The surface in question is one face of a hotdog fold thioesterase from Bacillus aquiflavi: a long helix rich in small and greasy residues, the neighbouring strand with its mix of polar and charged side chains, and the loops at their ends. The binder is a small protein of 87 residues, with helices and two strands to lay against that face. The structures are predicted and every verdict on binding is computed from them; nothing here has been measured in a laboratory.

Target sequence: MGITNDLLNIHDTVNGGVIFSLADIAFAIASNTYDQIAVGINANINFIEAVKLDDQLEATAREISKNQRLGLYHMEVKNKQGQLVATAGGTVYRKKNK

Starting binder sequence: DLELRLRRLLRKLSGFREITIKLVNPAPPAGGDESAAEKAAEAPSESFAEAVRLLRRLLRRFRRSGRLRVVILSVSEDRPVFAAEVQ

In silico complex, binder last:
């Protein structure tokens, strides 16, 4: 794959969908920490700072709350300087069977 | 299911050179007992370990113009209890 234009806009910044995908990966992995099938039912993101292609991003996913059926997660995406470039929230529904 | 979802997400990240992913689990509600919280978070669940292995396998199969670096942690409070790094 030699095409990278999908990842940039006119001002050499990273597309918001890419940033959301990073947060979503963290969310998907974090929500699979139990022995139950977890299905994402809600997700949102807020973009705070523009990100350039050569930046280094760190996404964290934190479990806020859970019960037998629901898990709530908060994700943050930060640059190398520790500045928050995006926040996201996600909810999973957990099925009983494996 | 998870594999398919991760494949889709990783395709959107082909332009990034380095990406670090950190996972944080909440500590047990013991409050002032950090030792118990750290111990409870030390061992990842088998489902979490499987997700980390899956992500590592998928990242190795993608040929990308840049390198994607994923650091997956399960931490309680301010300190990671374990780490997995995928490059």
């Amino acid at each position: 794959m030699g095409i990278t234009n999908d990842l940039l806009n006119i001002h050499d910044t990273v597309n918001g969908g890419v940033i959301f995908s990073l947060a979503d990966i963290a969310f998907a992995i974090a929500s699979n920490t139990y022995d139950q099938i977890a299905v994402g039912i809600n997700a949102n993101i807020n973009f705070i700072e523009a990100v350039k292609l050569d930046d280094q991003l760190e996404a964290t996913a934190r479990e806020i709350s859970k019960n037998q059926r629901l898990g709530l997660y908060h994700m943050e995406v930060k640059n190398k300087q520790g500045q928050l470039v995006a926040t996201a929230g996600g909810t999973v529904y957990r099925k009983k069977n494996k | 299911d998870l594999e398919l979802r991760l494949r889709r997400l990783l395709r959107k990240l082909s332009g990034f050179r380095e990406i670090t992913i950190k996972l944080v689990n909440p500590a047990p509600p013991a409050g002032g007992d950090e030792s118990a919280a750290e111990k409870a978070a030390e061992a990842p669940s088998e489902s979490f370990a499987e997700a980390v292995r899956l992500l590592r396998r998928l990242l190795r199969r993608f040929r990308r113009s840049g390198r994607l670096r994923v650091v997956i942690l399960s931490v309680s409070e301010d300190r990671p209890v374990f780490a997995a790094e995928v490059q």

Problem: In the starting design, the baseline for now, the prediction finds no settled position for the binder on the target, so no contacts can be listed. I21 sits in the binder's first strand. Could you say whether after I21K the binder attaches to the target better than before?

Solution: No, it is predicted to attach less well, and the baseline stands. K21 has no settled place either, so contacts cannot explain the result. Trading a greasy side chain for a charged one may be part of it.

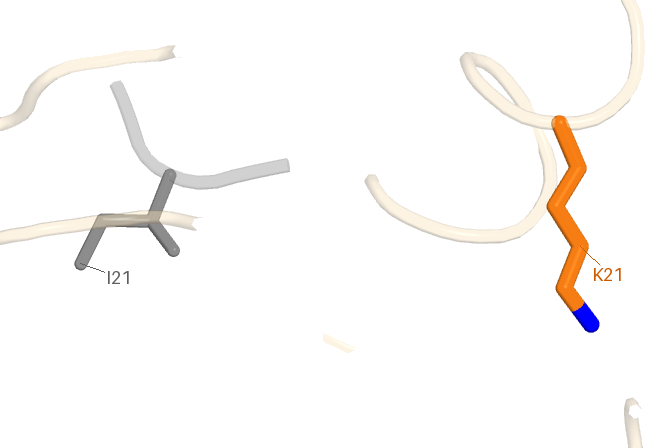
Close-up of I21K, with the old side chain in gray and the new one in orange; target residues are blue wherever they are drawn, but none is close enough here. Each close-up shows one of several predicted models, with close polar atoms joined by dashes; the discussion ignores those that don't recur across predictions.

Problem: One position along the same strand is K22, also without a settled contact. Relative to the baseline, would K22D be expected to raise or lower binding to the target?

Solution: Lower it, most likely, so K22 stays. The substitution turns a positive charge into a negative one, but with neither design firmly placed, the contacts do not show why that matters.

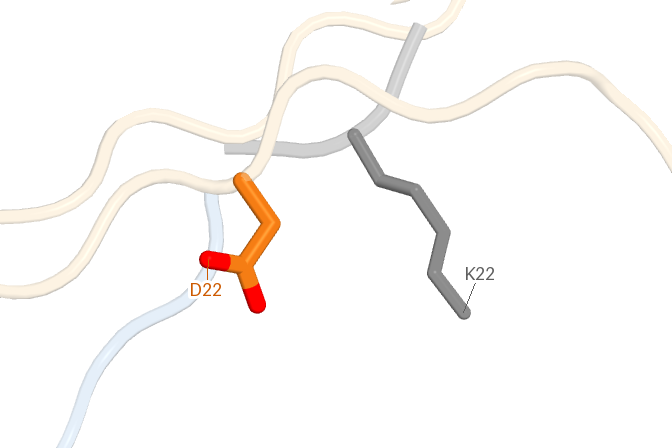
Close-up of K22D, with no target residue close enough to be drawn.

Problem: V24 lies further along the first strand and S45 in a loop, and neither has a dependable partner yet. How does the double substitution V24A/S45A alter the interaction between the binder and the target?

Solution: The interaction is predicted to be diminished, and both residues stay as they were. Each change trims a side chain, which may leave less to hold on with, but the pair cannot be separated and no reliable contacts are available to compare.

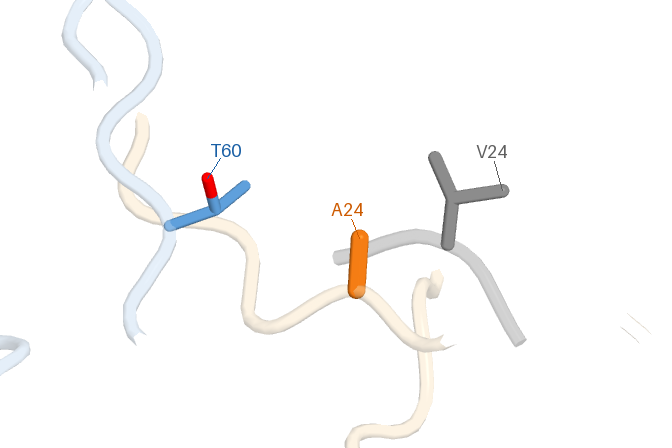
Close-up of V24A, with T60 of the target drawn.

Problem: E18 opens the first strand with a negatively charged side chain, again with no settled contact. E18G: keep or toss, binding-wise?

Solution: Keep; binding is predicted to improve, and G18 joins the baseline. The binder now has a settled position, in which G18 forms a backbone-to-backbone hydrogen bond with L57 of the target. Removing a bulky charged side chain probably makes it easier for the two backbones to meet.

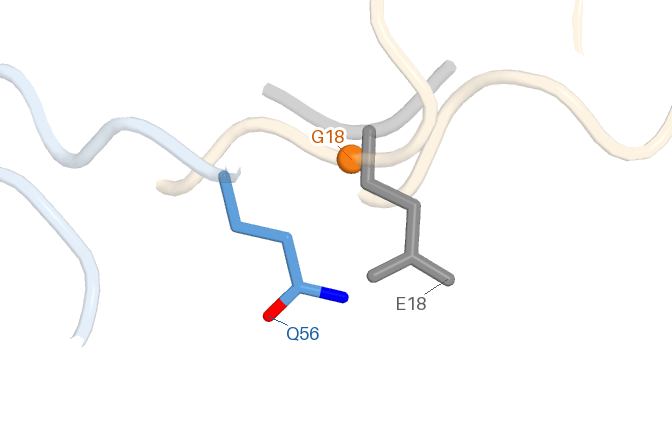
Close-up of E18G, with Q56 of the target drawn.

Problem: With the binder placed, its third helix can be read. F48 packs against the target's I29, N32 and T33 and shares a backbone-to-backbone hydrogen bond with N32; L55 rests on I25 and I29. E77, in the second strand, has no lasting contact. Does F48H/L55Y/E77K impair binding of this binder to the target?

Solution: Yes, binding is predicted to be impaired, and all three substitutions are dropped. The settled position is lost, and its contacts with it. Both helix changes put more polar side chains where greasy ones met the target, a likely cause, though the three are not tested apart.

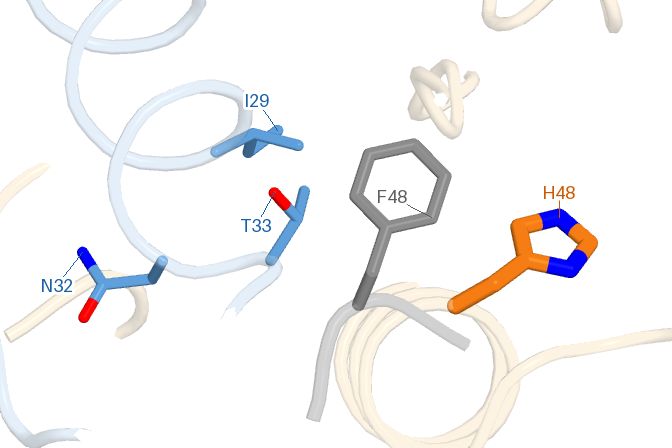
Close-up of F48H, with I29, N32 and T33 of the target drawn.

Problem: K12, near the end of the binder's first helix, lies against S21 of the target. Could you say whether K12V makes the binder attach better than before?

Solution: No, the model expects it to attach less well, so K12 remains. V12 leaves the binder without a dependable position. The shorter, uncharged valine may suit a polar neighbour like S21 less well.

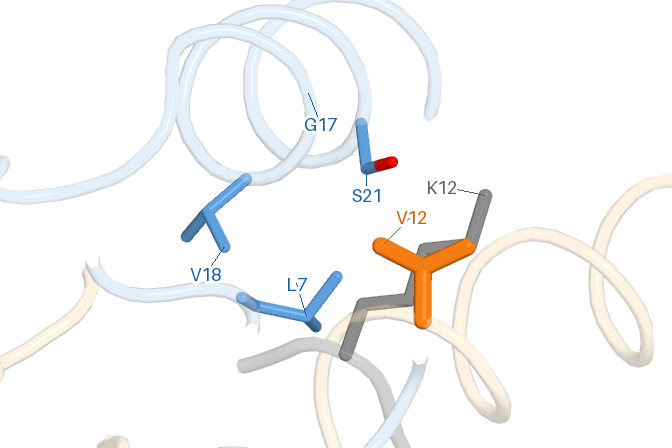
Close-up of K12V, with L7, G17, V18 and S21 of the target drawn.

Problem: L23, in the first strand, packs against the target's A26, I29 and A30, while L55 covers I25 and I29. S76 in the second strand has no steady partner. Relative to the baseline, would L23K/L55I/S76A be expected to raise or lower binding?

Solution: Lower it, most likely, and by a wide margin; the baseline is unchanged. No trustworthy placement survives. A charged lysine among alanines and an isoleucine is the most suspicious of the three, but that is inference, since they were changed together.

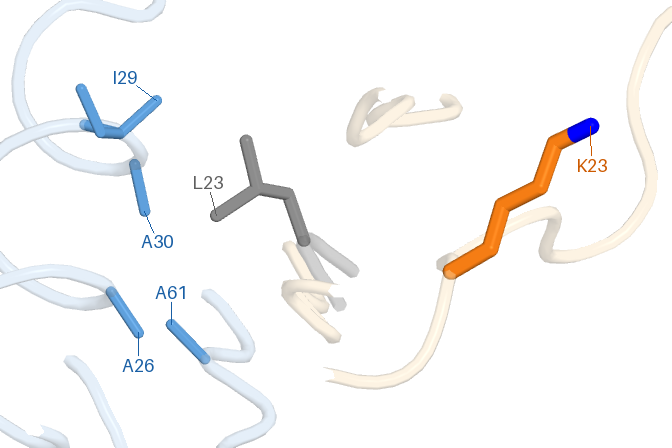
Close-up of L23K, with A26, I29, A30 and A61 of the target drawn.

Problem: L2, at the start of the first helix, only grazes A28 and N32. L13, in the loop after that helix, sits snugly on V18 and L22. How does L2K/L13I alter the interaction between binder and target?

Solution: The interaction is predicted to be greatly diminished, and both leucines stay. The binder again lacks a settled position. L2K adds charge at the edge and L13I changes the shape of a greasy contact; which one costs more is unknown.

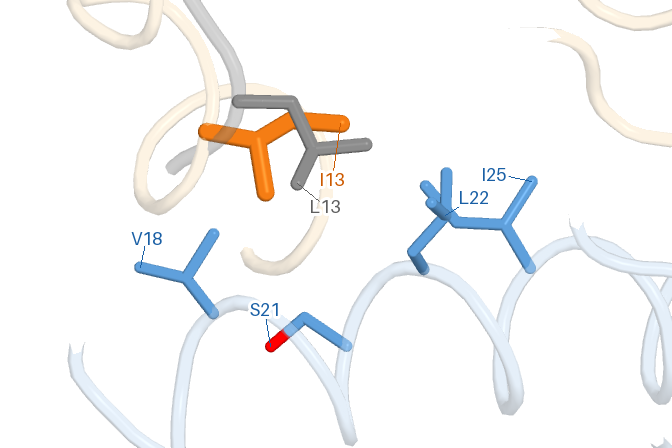
Close-up of L13I, with V18, S21, L22 and I25 of the target drawn.

Problem: K22 now has real partners: it packs on E58 and T60, forms a salt bridge with E58, and pairs backbone to backbone with A59 and A61. The side chain of S45 makes a hydrogen bond to the backbone of T33. K22H/S45H: keep or toss, binding-wise?

Solution: Toss; binding is predicted to worsen. Neither histidine has a reliable contact. Histidine is shorter than lysine and mostly uncharged at neutral pH, so it is a weaker match for E58, though S45H may share the blame.

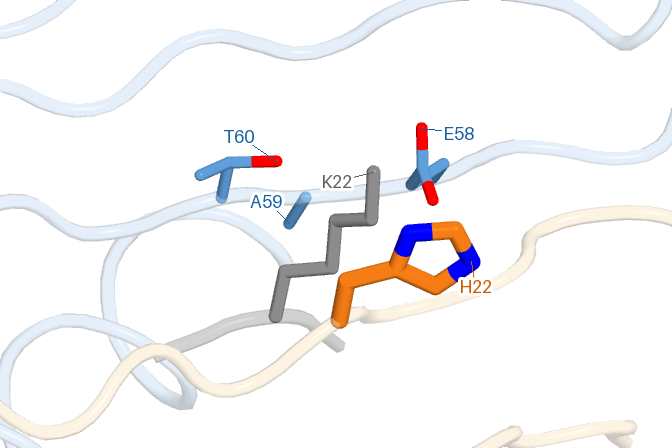
Close-up of K22H, with E58, A59 and T60 of the target drawn.

Problem: Take the same K22, with its salt bridge to E58, and G18, which bonds to L57 through its backbone. Does G18E/K22R impair binding of this binder to the target?

Solution: Yes, binding is expected to be impaired, and G18 and K22 both stay. The settled position disappears. Arginine keeps the positive charge, so charge alone does not explain the loss; the returning glutamate, already less favorable at this position in the starting design, is a plausible contributor.

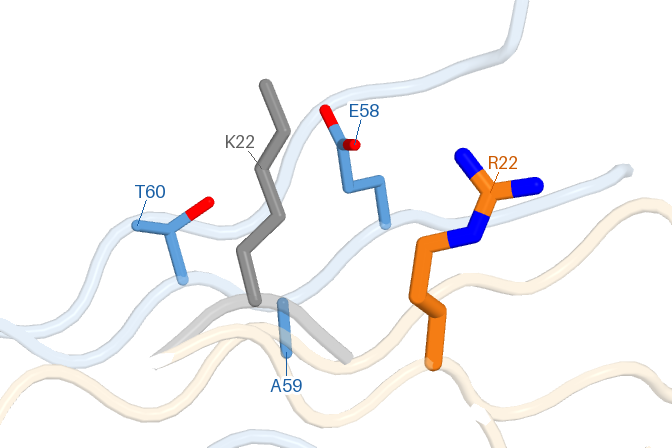
Close-up of K22R, with E58, A59 and T60 of the target drawn.

Problem: R79 sits in a loop of the binder and has no lasting contact with the target. Could you say whether R79Y makes the binder attach better than before?

Solution: No, it is predicted to attach less well, and R79 stays. The contacts do not explain this: the old residue touched nothing steadily, and the new one has no dependable position.

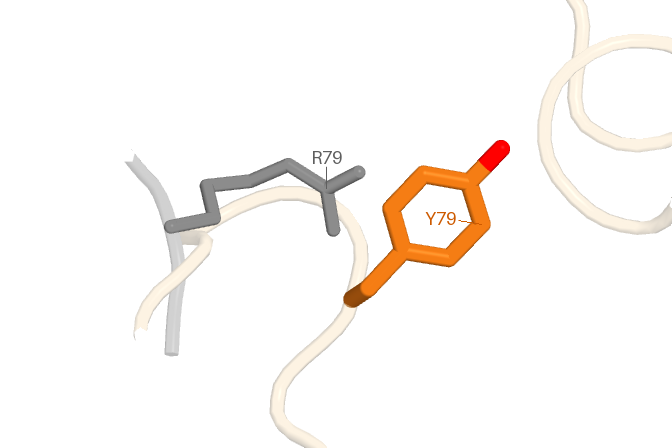
Close-up of R79Y, with no target residue close enough to be drawn.

Problem: K22 again, this time alone, with its packing on E58 and T60, its salt bridge and its backbone pairing all in place. Would K22I be expected to raise or lower binding relative to the baseline?

Solution: Lower it, most likely; the lysine is retained. Isoleucine cannot form a salt bridge with E58, and its greasy side chain probably sits poorly beside that charge. The design no longer settles in one place.

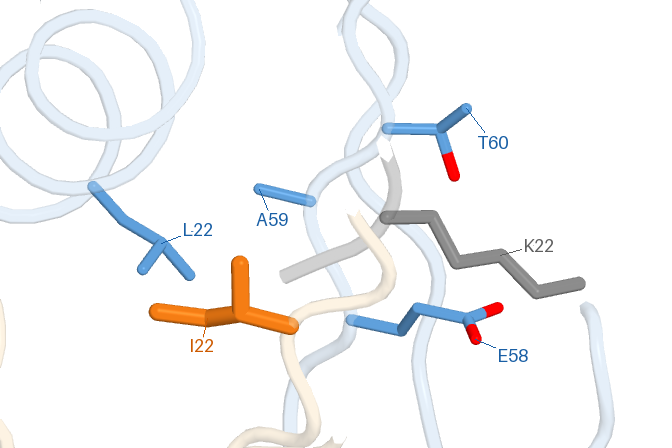
Close-up of K22I, with L22, E58, A59 and T60 of the target drawn.

Problem: R17, in the loop before the first strand, makes only slight contact with D55. S45 still holds the backbone of T33 through its side chain. How does R17V/S45P alter the interaction between the binder and the target?

Solution: The interaction is predicted to be diminished, so neither substitution is carried forward. Proline's side chain cannot make the hydrogen bond that serine's did, and valine gives up a positive charge near D55. Either could matter, and no settled contacts remain to decide between them.

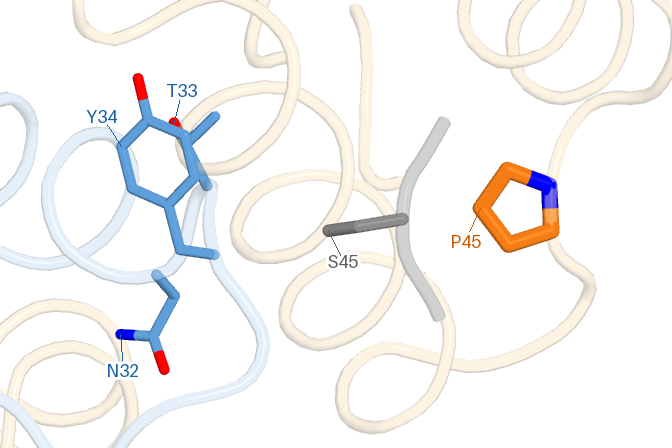
Close-up of S45P, with N32, T33 and Y34 of the target drawn.

Problem: I19 packs on L22 of the target, N25 makes a hydrogen bond to T33, and A51, in the third helix, lies against N32. I19R/N25E/A51I: keep or toss, binding-wise?

Solution: Toss; binding is predicted to worsen badly. The binder loses its firm placement. Two of the changes bring in charge, one of them opposite greasy L22, which is a likely penalty, but the trio cannot be untangled.

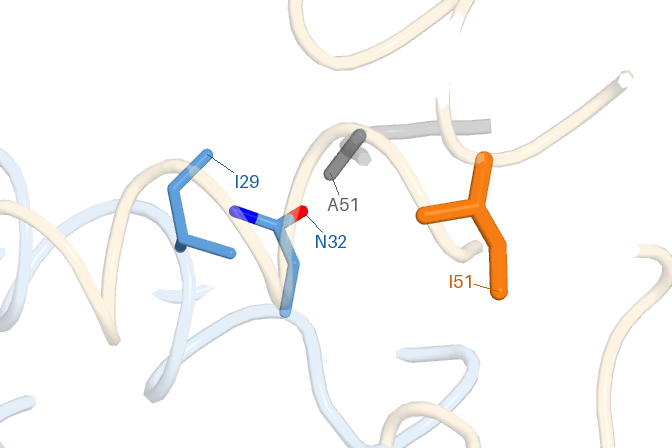
Close-up of A51I, with I29 and N32 of the target drawn.

Problem: L9, in the first helix, packs against the target's S21, D24 and I25. Does L9K impair binding of this binder to the target?

Solution: Yes, binding is predicted to be severely impaired, and this time a single substitution is responsible. L9 stays. No stable contact is left for K9; a charged side chain probably pays a price for being buried where leucine met I25.

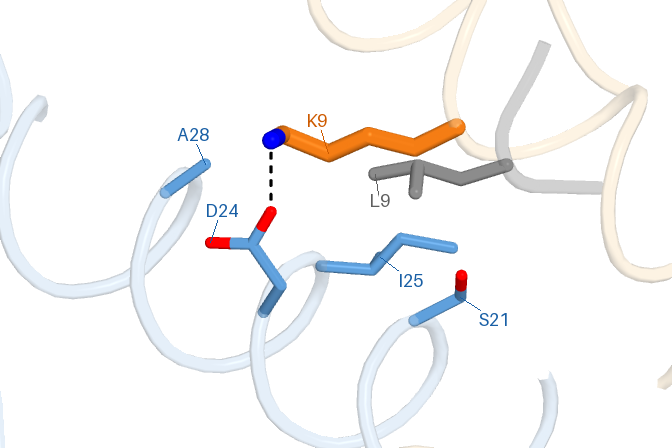
Close-up of L9K, with S21, D24, I25 and A28 of the target drawn.

Problem: F16, in the loop before the first strand, spreads over V14, V18, V51, L53 and L57. T20 packs on E58 and pairs backbone to backbone with L57 and A59. S47, in the third helix, has a hydrogen bond to D35. Could you say whether F16V/T20V/S47R makes the binder attach better than before?

Solution: Yes, it is predicted to attach much better, and all three join the baseline. V16 keeps only V14 and L57. V20 retains its backbone pairing and its contact with E58, and adds Q56. R47 now packs on N32, D35, Q36 and I37, with a backbone hydrogen bond to D35 and a side-chain one to the backbone of Q36. Elsewhere, G15 and R17 gain backbone pairings with D54 and D55, while L13 loses V18 and A51 loses N32. The long, polar arginine plausibly suits this loop, but the gain belongs to the trio.

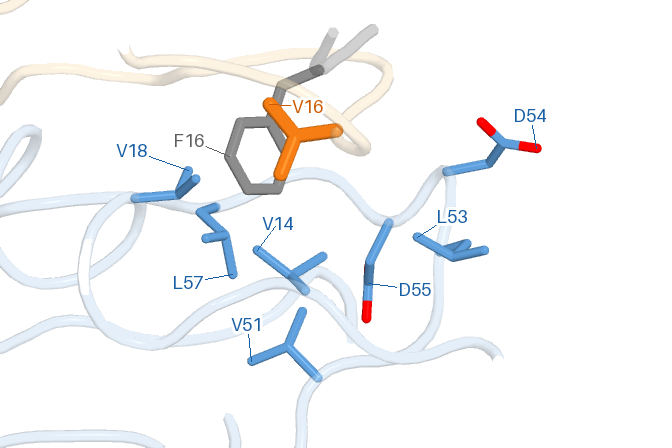
Close-up of F16V, with V14, V18, V51, L53, D54, D55 and L57 of the target drawn.

Problem: L10, in the first helix, packs on I25, and S14, in the following loop, lightly touches V14 and V18. Relative to the new baseline, would L10A/S14M be expected to raise or lower binding?

Solution: Lower it, most likely, and sharply; both residues are restored. The settled position is gone. Alanine offers I25 much less greasy surface than leucine, a probable cost, although S14M is not tested separately.

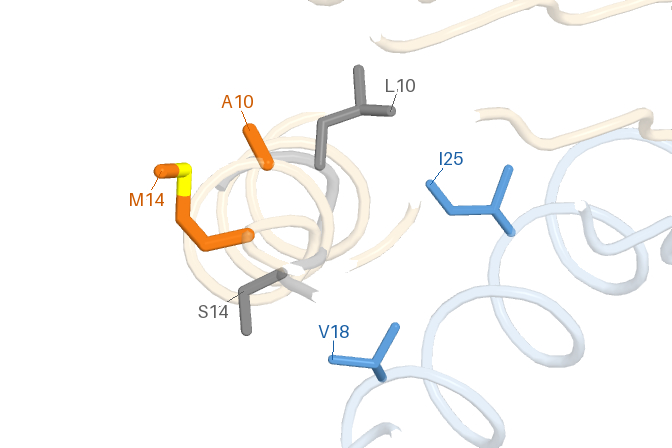
Close-up of L10A/S14M, with V18 and I25 of the target drawn.

Problem: A27 follows the first strand and has no steady contact with the target. How does A27L alter the interaction between the binder and the target?

Solution: The interaction is predicted to be much diminished, and A27 stays. The binder still has a settled position, but L27 finds no lasting partner either. Elsewhere, L6 loses I29 and R47 loses its backbone hydrogen bond to D35. These modest losses do not clearly account for so large a drop.

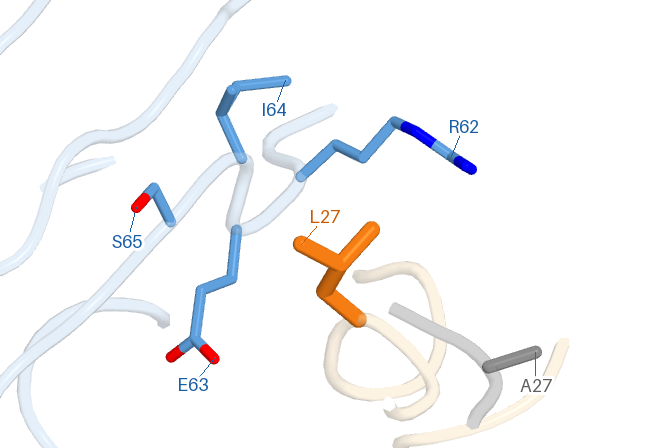
Close-up of A27L, with R62, E63, I64 and S65 of the target drawn.

Problem: A27L returns, now paired with a change at L23, which in the current baseline packs on A26 and I29. L23I/A27L: keep or toss, binding-wise?

Solution: Keep; binding is predicted to improve, and both substitutions enter the baseline. I23 touches A26, I29 and A30, while L27 still has no steady contact. L13 gains V18 and S21, and N25 gains a hydrogen bond to T33; R47 again loses its backbone bond to D35, and A51 loses I29. Isoleucine is as greasy as leucine but differently shaped, which may suit this spot. L23I was never tried alone, so its own share is unknown.

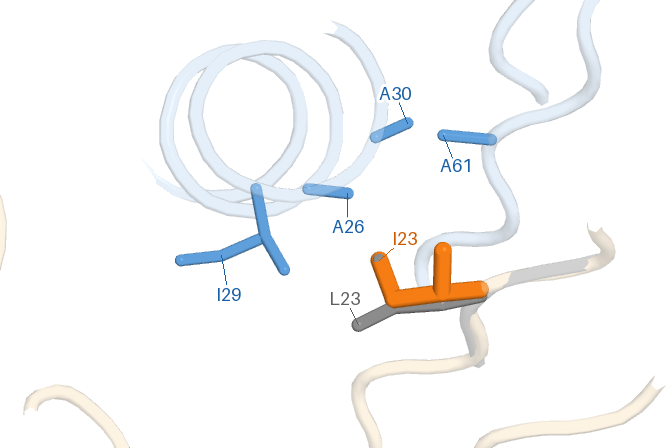
Close-up of L23I, with A26, I29, A30 and A61 of the target drawn.

This last design is the overall best, predicted to bind far better than the starting one. It carries F16V, E18G, T20V, L23I, A27L and S47R.

Final binder sequence: DLELRLRRLLRKLSGVRGIVIKIVNPLPPAGGDESAAEKAAEAPSERFAEAVRLLRRLLRRFRRSGRLRVVILSVSEDRPVFAAEVQ

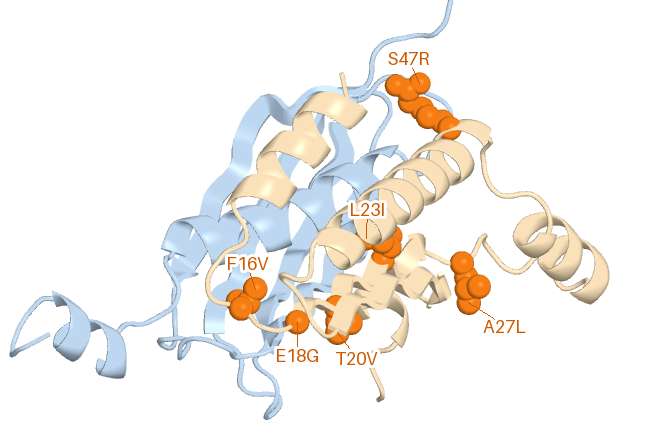
The whole final complex, with the target in pale blue, the binder in pale orange, and the side chains that differ from the start as orange spheres.

What does this target want from a binder? The predictions favor a greasy face against its helix. L6, L9, L10 and L13 of the binder cover the stretch from V18 to I29, joined by I19, I21 and I23 from the first strand and F48 and L55 from the third helix. Charge is best kept out of this face: L9K alone is predicted to be very costly, and the designs containing L23K or I19R also fare far worse, though in company.

Along the target's strand, the predictions favor backbone pairing from G18, V20, K22 and V24 to L57, A59 and A61. Glycine is preferred to glutamate at 18. Lysine is preferred at 22, beside E58: aspartate and isoleucine each lose alone, and histidine and arginine lose in combinations.

At the loop after the target's helix, small, polar S45 reaches the backbone of T33, and every design replacing it is predicted to be worse, always alongside another change. R47 makes broad contact with N32, Q36 and I37, but arrived with two other substitutions. Finally, a position without contacts is not free to change: R79Y and A27L each lose alone, and A27L appears in a better design only together with L23I.